Q: The target is a DUF2383 domain-containing protein from Halomonas: MIDIKTLTLLPQNELLQASTLELKTWRRYRQLALRFLPYDAELSNRMTELGVACERRLEALRWAADNLGLGACVDLPALQDEPARAHPERFFVVDGATADQLLQEAMAAAMEAHRIARQLQAVNGTPELERPLLEYARQKQLECHILMESQTDQQKRA

The starting minibinder is: SFEEEFKRLIKLAIKFGKLVRDFKKEEEYFGSDDEDFDAEEVVEEFKEFIKSLLKDLKKESPDYLDDYEFDFDQ

The two are predicted to dock like this:
Amino acid sequence: MIDIKTLTLLPQNELLQASTLELKTWRRYRQLALRFLPYDAELSNRMTELGVACERRLEALRWAADNLGLGACVDLPALQDEPARAHPERFFVVDGATADQLLQEAMAAAMEAHRIARQLQAVNGTPELERPLLEYARQKQLECHILMESQTDQQKRA
Amino acid sequence: SFEEEFKRLIKLAIKFGKLVRDFKKEEEYFGSDDEDFDAEEVVEEFKEFIKSLLKDLKKESPDYLDDYEFDFDQ
């Protein structure tokens, strides 16, 4: 019987964890791009760019899985997520306080995602995943920096 | 001015339609539905948002356009 800790360290579980995290992040940025559009088109465009970067990372993870013969194990339709938190009263952003709150939430999520990416990189025992996980973690770090700049720019606007 | 604000609303609607179209294409590509996101509901909320802005704009400049229907790209 495979131990739960052993299952966590298997390459398919590492790829599944990273892909699930990235899909959730992708959904966040696409929704933010729509939600920010009436308030600040430049902020909306920044969220769109972050979403495109998520798509590239999802494809990179799929390529890494395919190279290991694990593509079926990380099929995204099998990656059901838990529902998001309570829905906001209004979908579109109309003031700076709401924009700040949403950017803070995105930043906290990005920092947690970066922490998880570094953990996967550090515990990985599969040589073929060393470069993919290193690059994934480096891009999540850049994502955090981009969000910090966006939050700073939003606060200057407000 | 009324004309500048009306042009801004048109540009906003065009950009919104493009984003929604792109989202649907990419969601189909990745084969994943976001249970917390309903594109049709968001489109309806956007239409109501724009109608509200147009209503306010007409109150300030009633001699301008009576009706203008925004066309979202398919």

A: Every structure and binding effect here comes from computation, not experiment.

Q: In the binder's first helix, E27 only grazes the target's W26. Tag E27->K by predicted binding: better, worse or tie.

A: Worse. The lysine finds no stable partner, and binder E26 and Y29 lose target E55 and E59. Reversing the charge may disturb these neighbors.

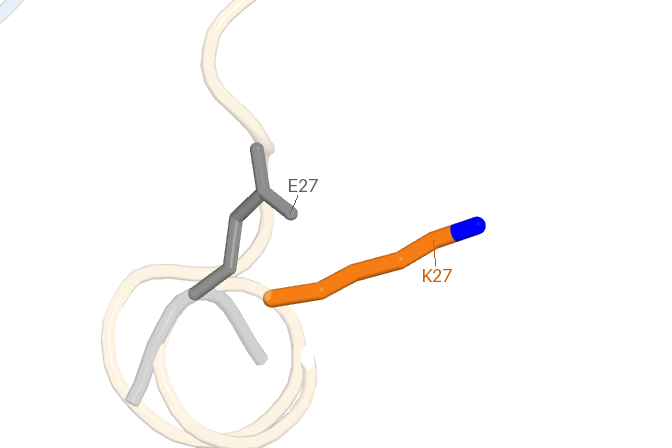
E27->K, with the old side chain gray, the new one orange and no target residue, otherwise blue, close enough to draw. These views use one predicted model apiece and draw its polar contacts as dashes; the text follows the consensus of the predictions, so the two can differ.

Q: The binder's loop residue F37 rests on target Q31 and L34. Does F37->H push predicted affinity up or down?

A: Down. The binder shifts, and histidine meets target H87, P88 and F91 instead. A more polar ring probably suits L34 less well.

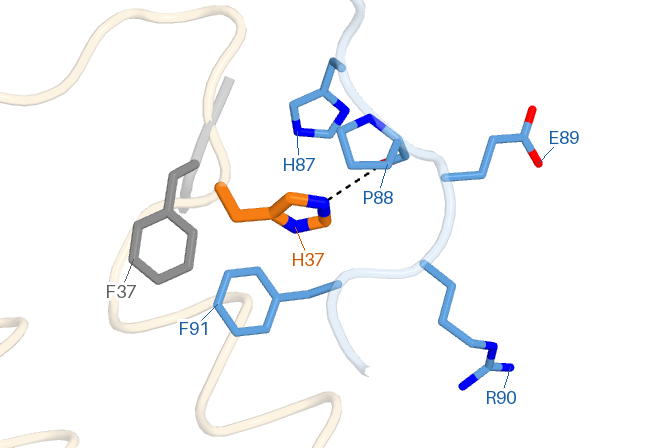
F37->H with target H87, P88 and F91.

Q: Binder F23 touches target R30 and L34, while F30 touches W26, E55, L58 and L76. Does F23->L/F30->Y/F37->L improve or worsen modelled binding?

A: It worsens it greatly, leaving no reliable placement. Three phenylalanines change together, so none can be singled out.

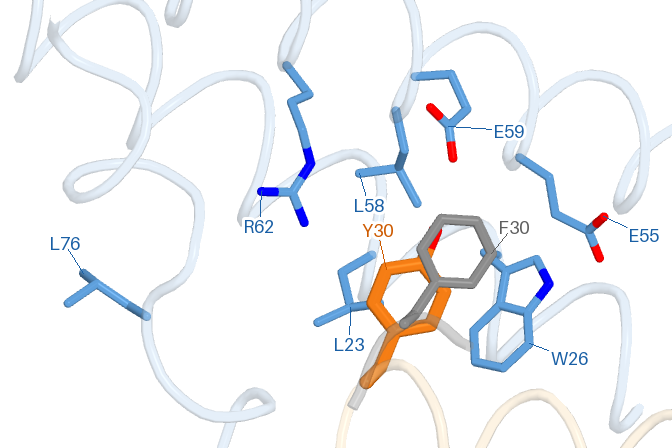
F30->Y with target W26, E55 and L58.

Q: Binder K15 touches target L37 and hydrogen-bonds to N45; S32, in the loop, bonds to target R27. Does K15->R/F30->Y/S32->K do anything to predicted binding?

A: Yes, it weakens it. Arginine bonds to target T48, tyrosine moves to L23 and W26, and lysine loses the R27 bond, perhaps through charge repulsion.

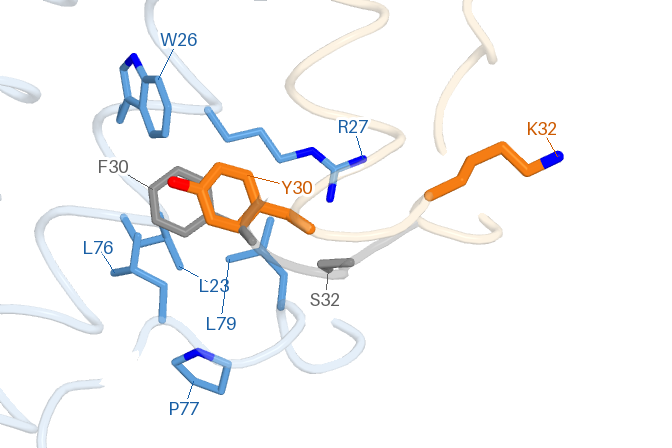
F30->Y and S32->K with target L23, W26 and R27.

Q: Binder D34 also lies against target R27. True or false: K15->R/S32->P/D34->Y is predicted to bind less tightly than the baseline.

A: True. The binder shifts. Arginine bonds to target A41 and S44, and tyrosine reaches L23, R27 and L79. Proline lacks serine's hydroxyl and loses its R27 bond, one possible cost.

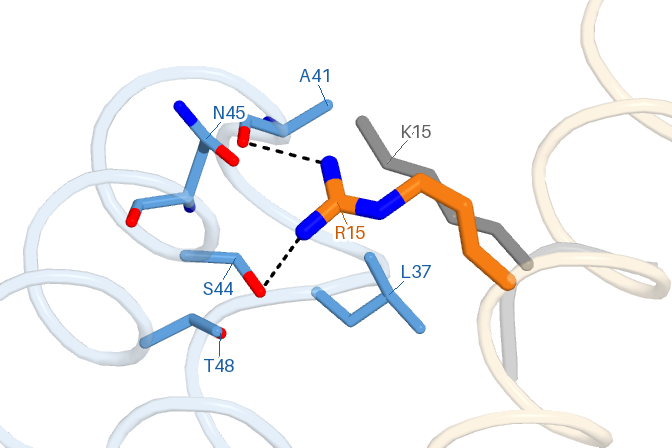
K15->R with target L37, A41 and S44.

Q: In the first helix, binder L12 touches target L37 and P38, L19 touches L34, and F23 touches R30 and L34. Describe how L12->I/L19->I/F23->Y binds compared with the baseline.

A: More weakly, in the prediction. Both isoleucines keep those partners, and tyrosine bonds to the target's R30 backbone. The contacts don't explain the decline.

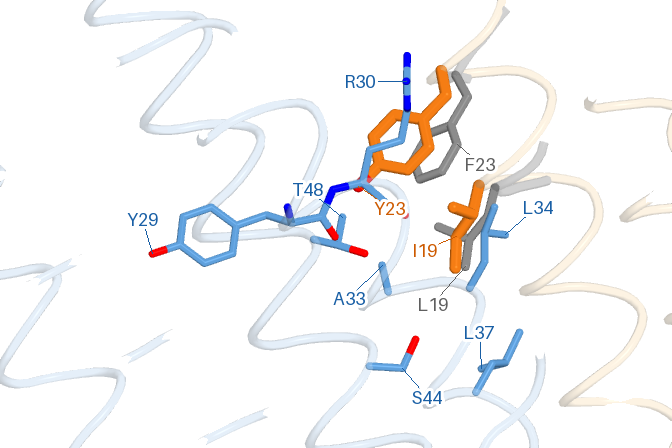
F23->Y and L19->I with target R30, L34 and L37.

Q: Tag F23->R, replacing that ring beside target R30 and L34, by predicted binding: better, worse or tie.

A: Worse. Arginine merely brushes the site, where positive charge probably sits poorly near target R27 and R30.

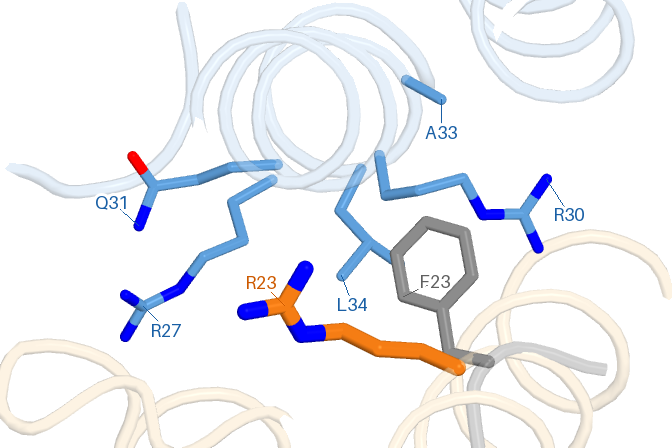
F23->R with target R27, R30 and L34.

Q: Binder F16 covers target L34, L37 and F92; D33 grazes R27; and E45, in the second helix, grazes F91 and F92. Does F16->M/D33->E/E45->D push predicted affinity up or down?

A: Down, although D45 forms a salt bridge with target R90. Methionine trades target L34 for P38, and E33 remains peripheral. Losing the ring may matter, but it isn't tested alone.

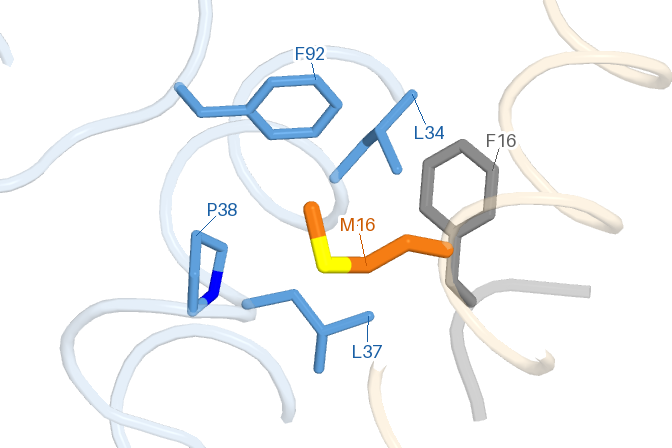
F16->M with target L34, L37, P38 and F92.

Q: Does F23->Y alone, again beside target R30 and L34, improve or worsen modelled binding?

A: It improves it and becomes the baseline. Tyrosine lies against target W26 and R30 and hydrogen-bonds to Q31, while binder V20 picks up L34. A ring with a polar tip seems to suit this partly polar site, suggesting the isoleucines were the earlier burden.

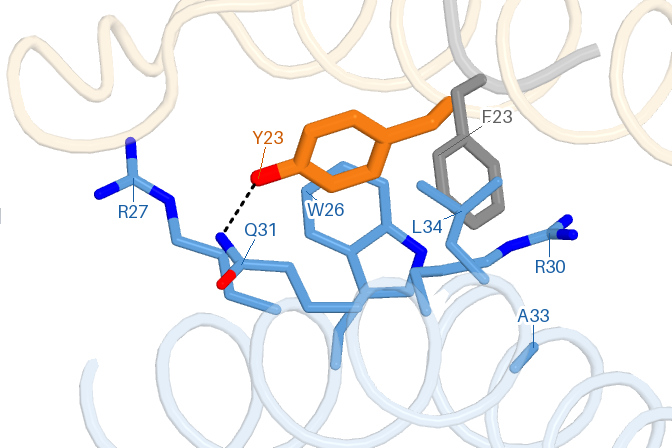
F23->Y with target W26, R30 and Q31.

Q: Binder L12 touches target L37 and P38, Y23 bonds to Q31, and E27 skims W26. Does L12->A/Y23->F/E27->I do anything to predicted binding?

A: Yes, it weakens it sharply, and the placement becomes uncertain. The helpful hydroxyl goes and a hydrophobic side chain shrinks, but the edits' shares are unknown.

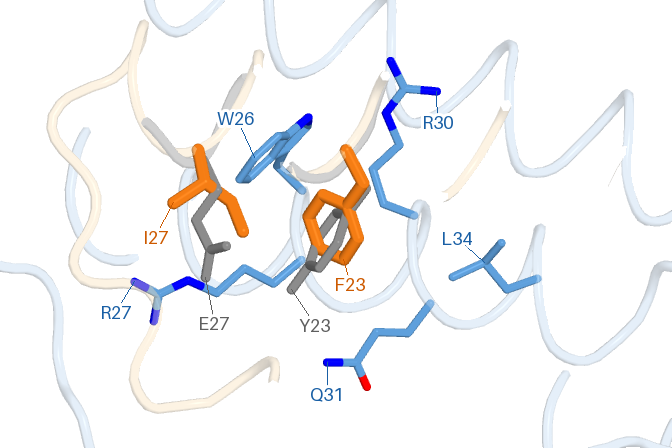
Y23->F and E27->I with target W26, R30 and Q31.

Q: Binder F30 now lies against target E55 and L58. True or false: F30->Y is predicted to bind less tightly than the baseline.

A: True, by a wide margin. Tyrosine keeps target L58 and reaches L23, W26 and L76, but leaves E55. A hydroxyl may be awkward among these mostly hydrophobic residues.

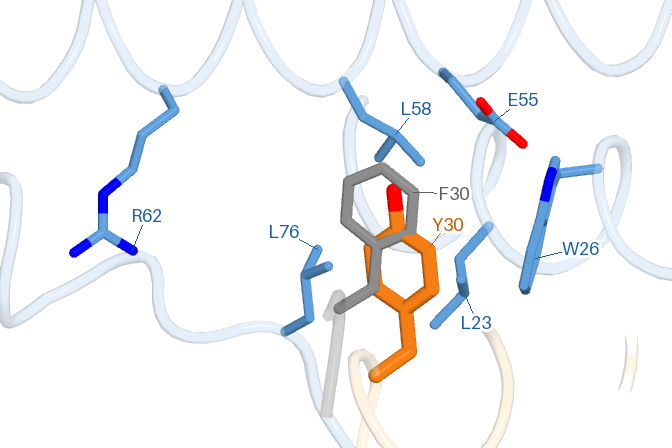
F30->Y with target L23, W26, L58 and L76.

Q: Describe how L12->I, at the contact with target L37 and P38, binds compared with the baseline.

A: The prediction is weaker binding. Isoleucine keeps target L37 but loses P38, perhaps because it branches closer to the backbone.

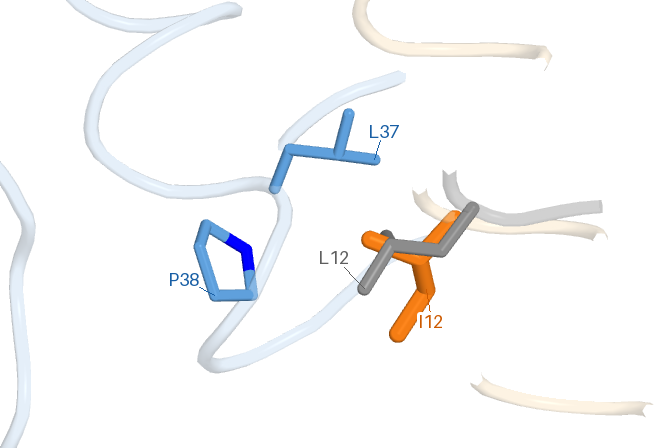
L12->I with target L37 and P38.

Q: Binder K11 has no lasting contact, L12 touches target L37 and P38, and F49, in the second helix, touches P38. Tag K11->N/L12->I/F49->V by predicted binding: better, worse or tie.

A: Better, and all three edits join the baseline. N11 stays free, I12 touches target L37, and V49 reaches both P38 and F92. Since L12->I hurts alone, the gain presumably needs one or both of the others.

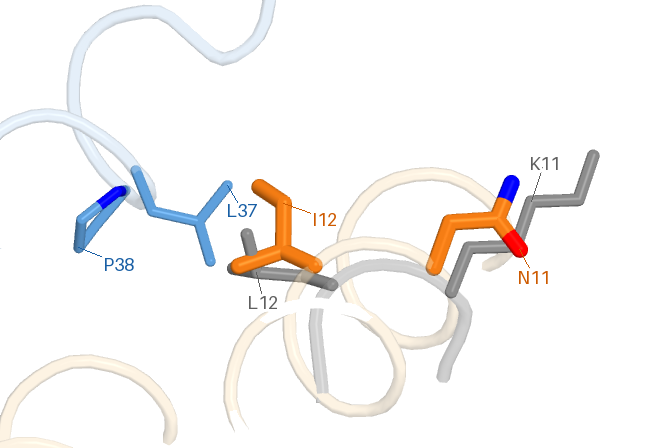
L12->I and K11->N with target L37 and P38.

Q: Binder F2 has no regular partner, K15 touches target L37, and D33's backbone bonds to R27. Does F2->Y/K15->R/D33->E push predicted affinity up or down?

A: Down. Y2 stays free and arginine bonds to the target's A41 backbone, but E33 loses the R27 bond, which may loosen the loop.

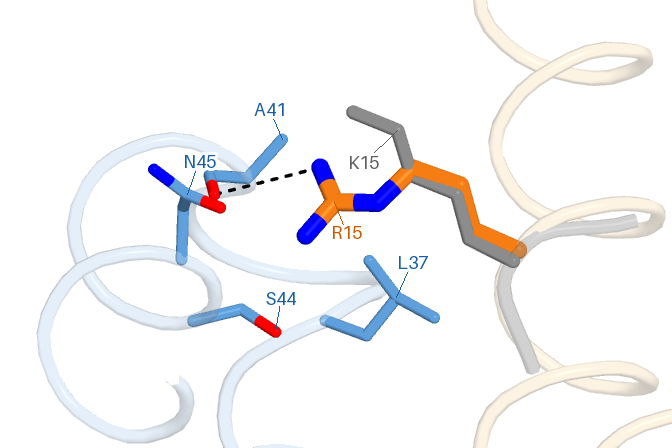
K15->R with target L37 and A41.

Q: Binder I12 touches target L37, V42 and E45 touch F91 and F92, and E45 also meets R90. Does I12->W/V42->F/E45->S improve or worsen modelled binding?

A: It worsens it severely, with no dependable arrangement. Two larger side chains could crowd the interface, though the cause is unresolved.

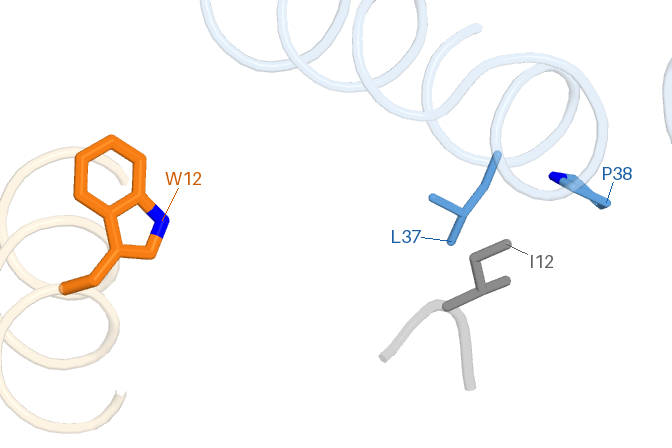
I12->W with target L37 and P38.

Q: Binder K15 touches target L37, K18 has no firm partner, and S32 touches L23 and bonds to R27. Does K15->R/K18->E/S32->K do anything to predicted binding?

A: Yes, it weakens it greatly. Arginine bonds to target T48, E18 stays free, and lysine leaves R27. The binder shifts and its Y23 loses the Q31 bond; these lost anchors may contribute.

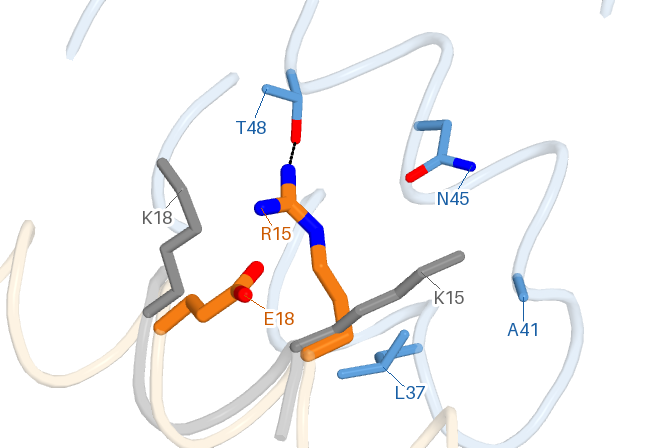
K15->R and K18->E with target L37 and T48.

Q: Binder I12 sits against target L37. True or false: I12->W alone is predicted to bind less tightly than the baseline.

A: True, and by a lot. No trustworthy placement emerges, suggesting tryptophan is too bulky here and could by itself account for the earlier triple edit's decline.

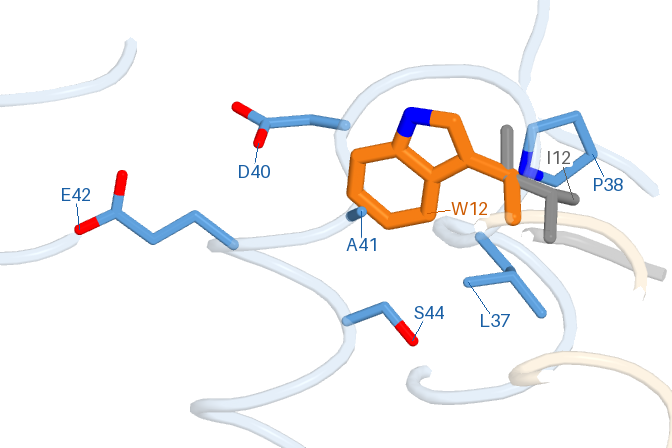
I12->W with target L37, P38 and A41.

Q: Which design is best overall?

A: The one carrying K11->N/L12->I/F23->Y/F49->V, predicted to bind far better than the start: SFEEEFKRLINIAIKFGKLVRDYKKEEEYFGSDDEDFDAEEVVEEFKEVIKSLLKDLKKESPDYLDDYEFDFDQ

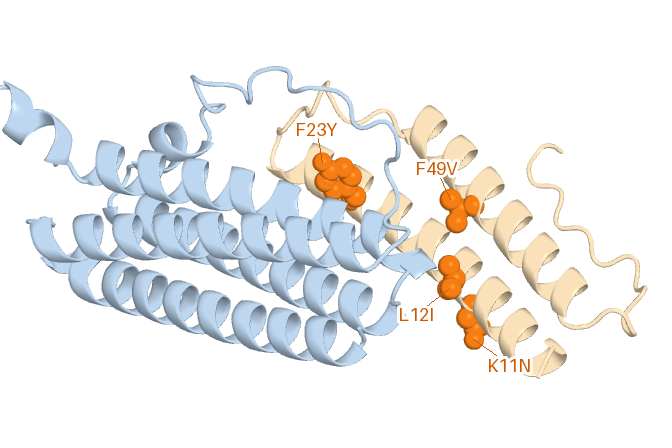
The final complex, target pale blue and binder pale orange, with changed side chains as orange spheres.

Q: What does this target want from a binder?

A: The predictions favor hydrophobic cover for target L34, L37, P38, F91 and F92, shared among binder I12, F16, L19, V20, F37, V42, F46 and V49. Position 12 suits a medium aliphatic side chain, with isoleucine helping only in combination. They favor tyrosine at 23, bonding to target Q31, and phenylalanine at 30, against L58. Binder S32 and D33 hydrogen-bond to target R27, Y29 to E59, and E45 to the F91 backbone, so these polar residues look worth keeping.

They disfavor tryptophan at 12, arginine at 23, lysine at 27, tyrosine at 30 and histidine at 37. Every variant with arginine at 15 or a replacement for S32 also fares worse, though always alongside other edits.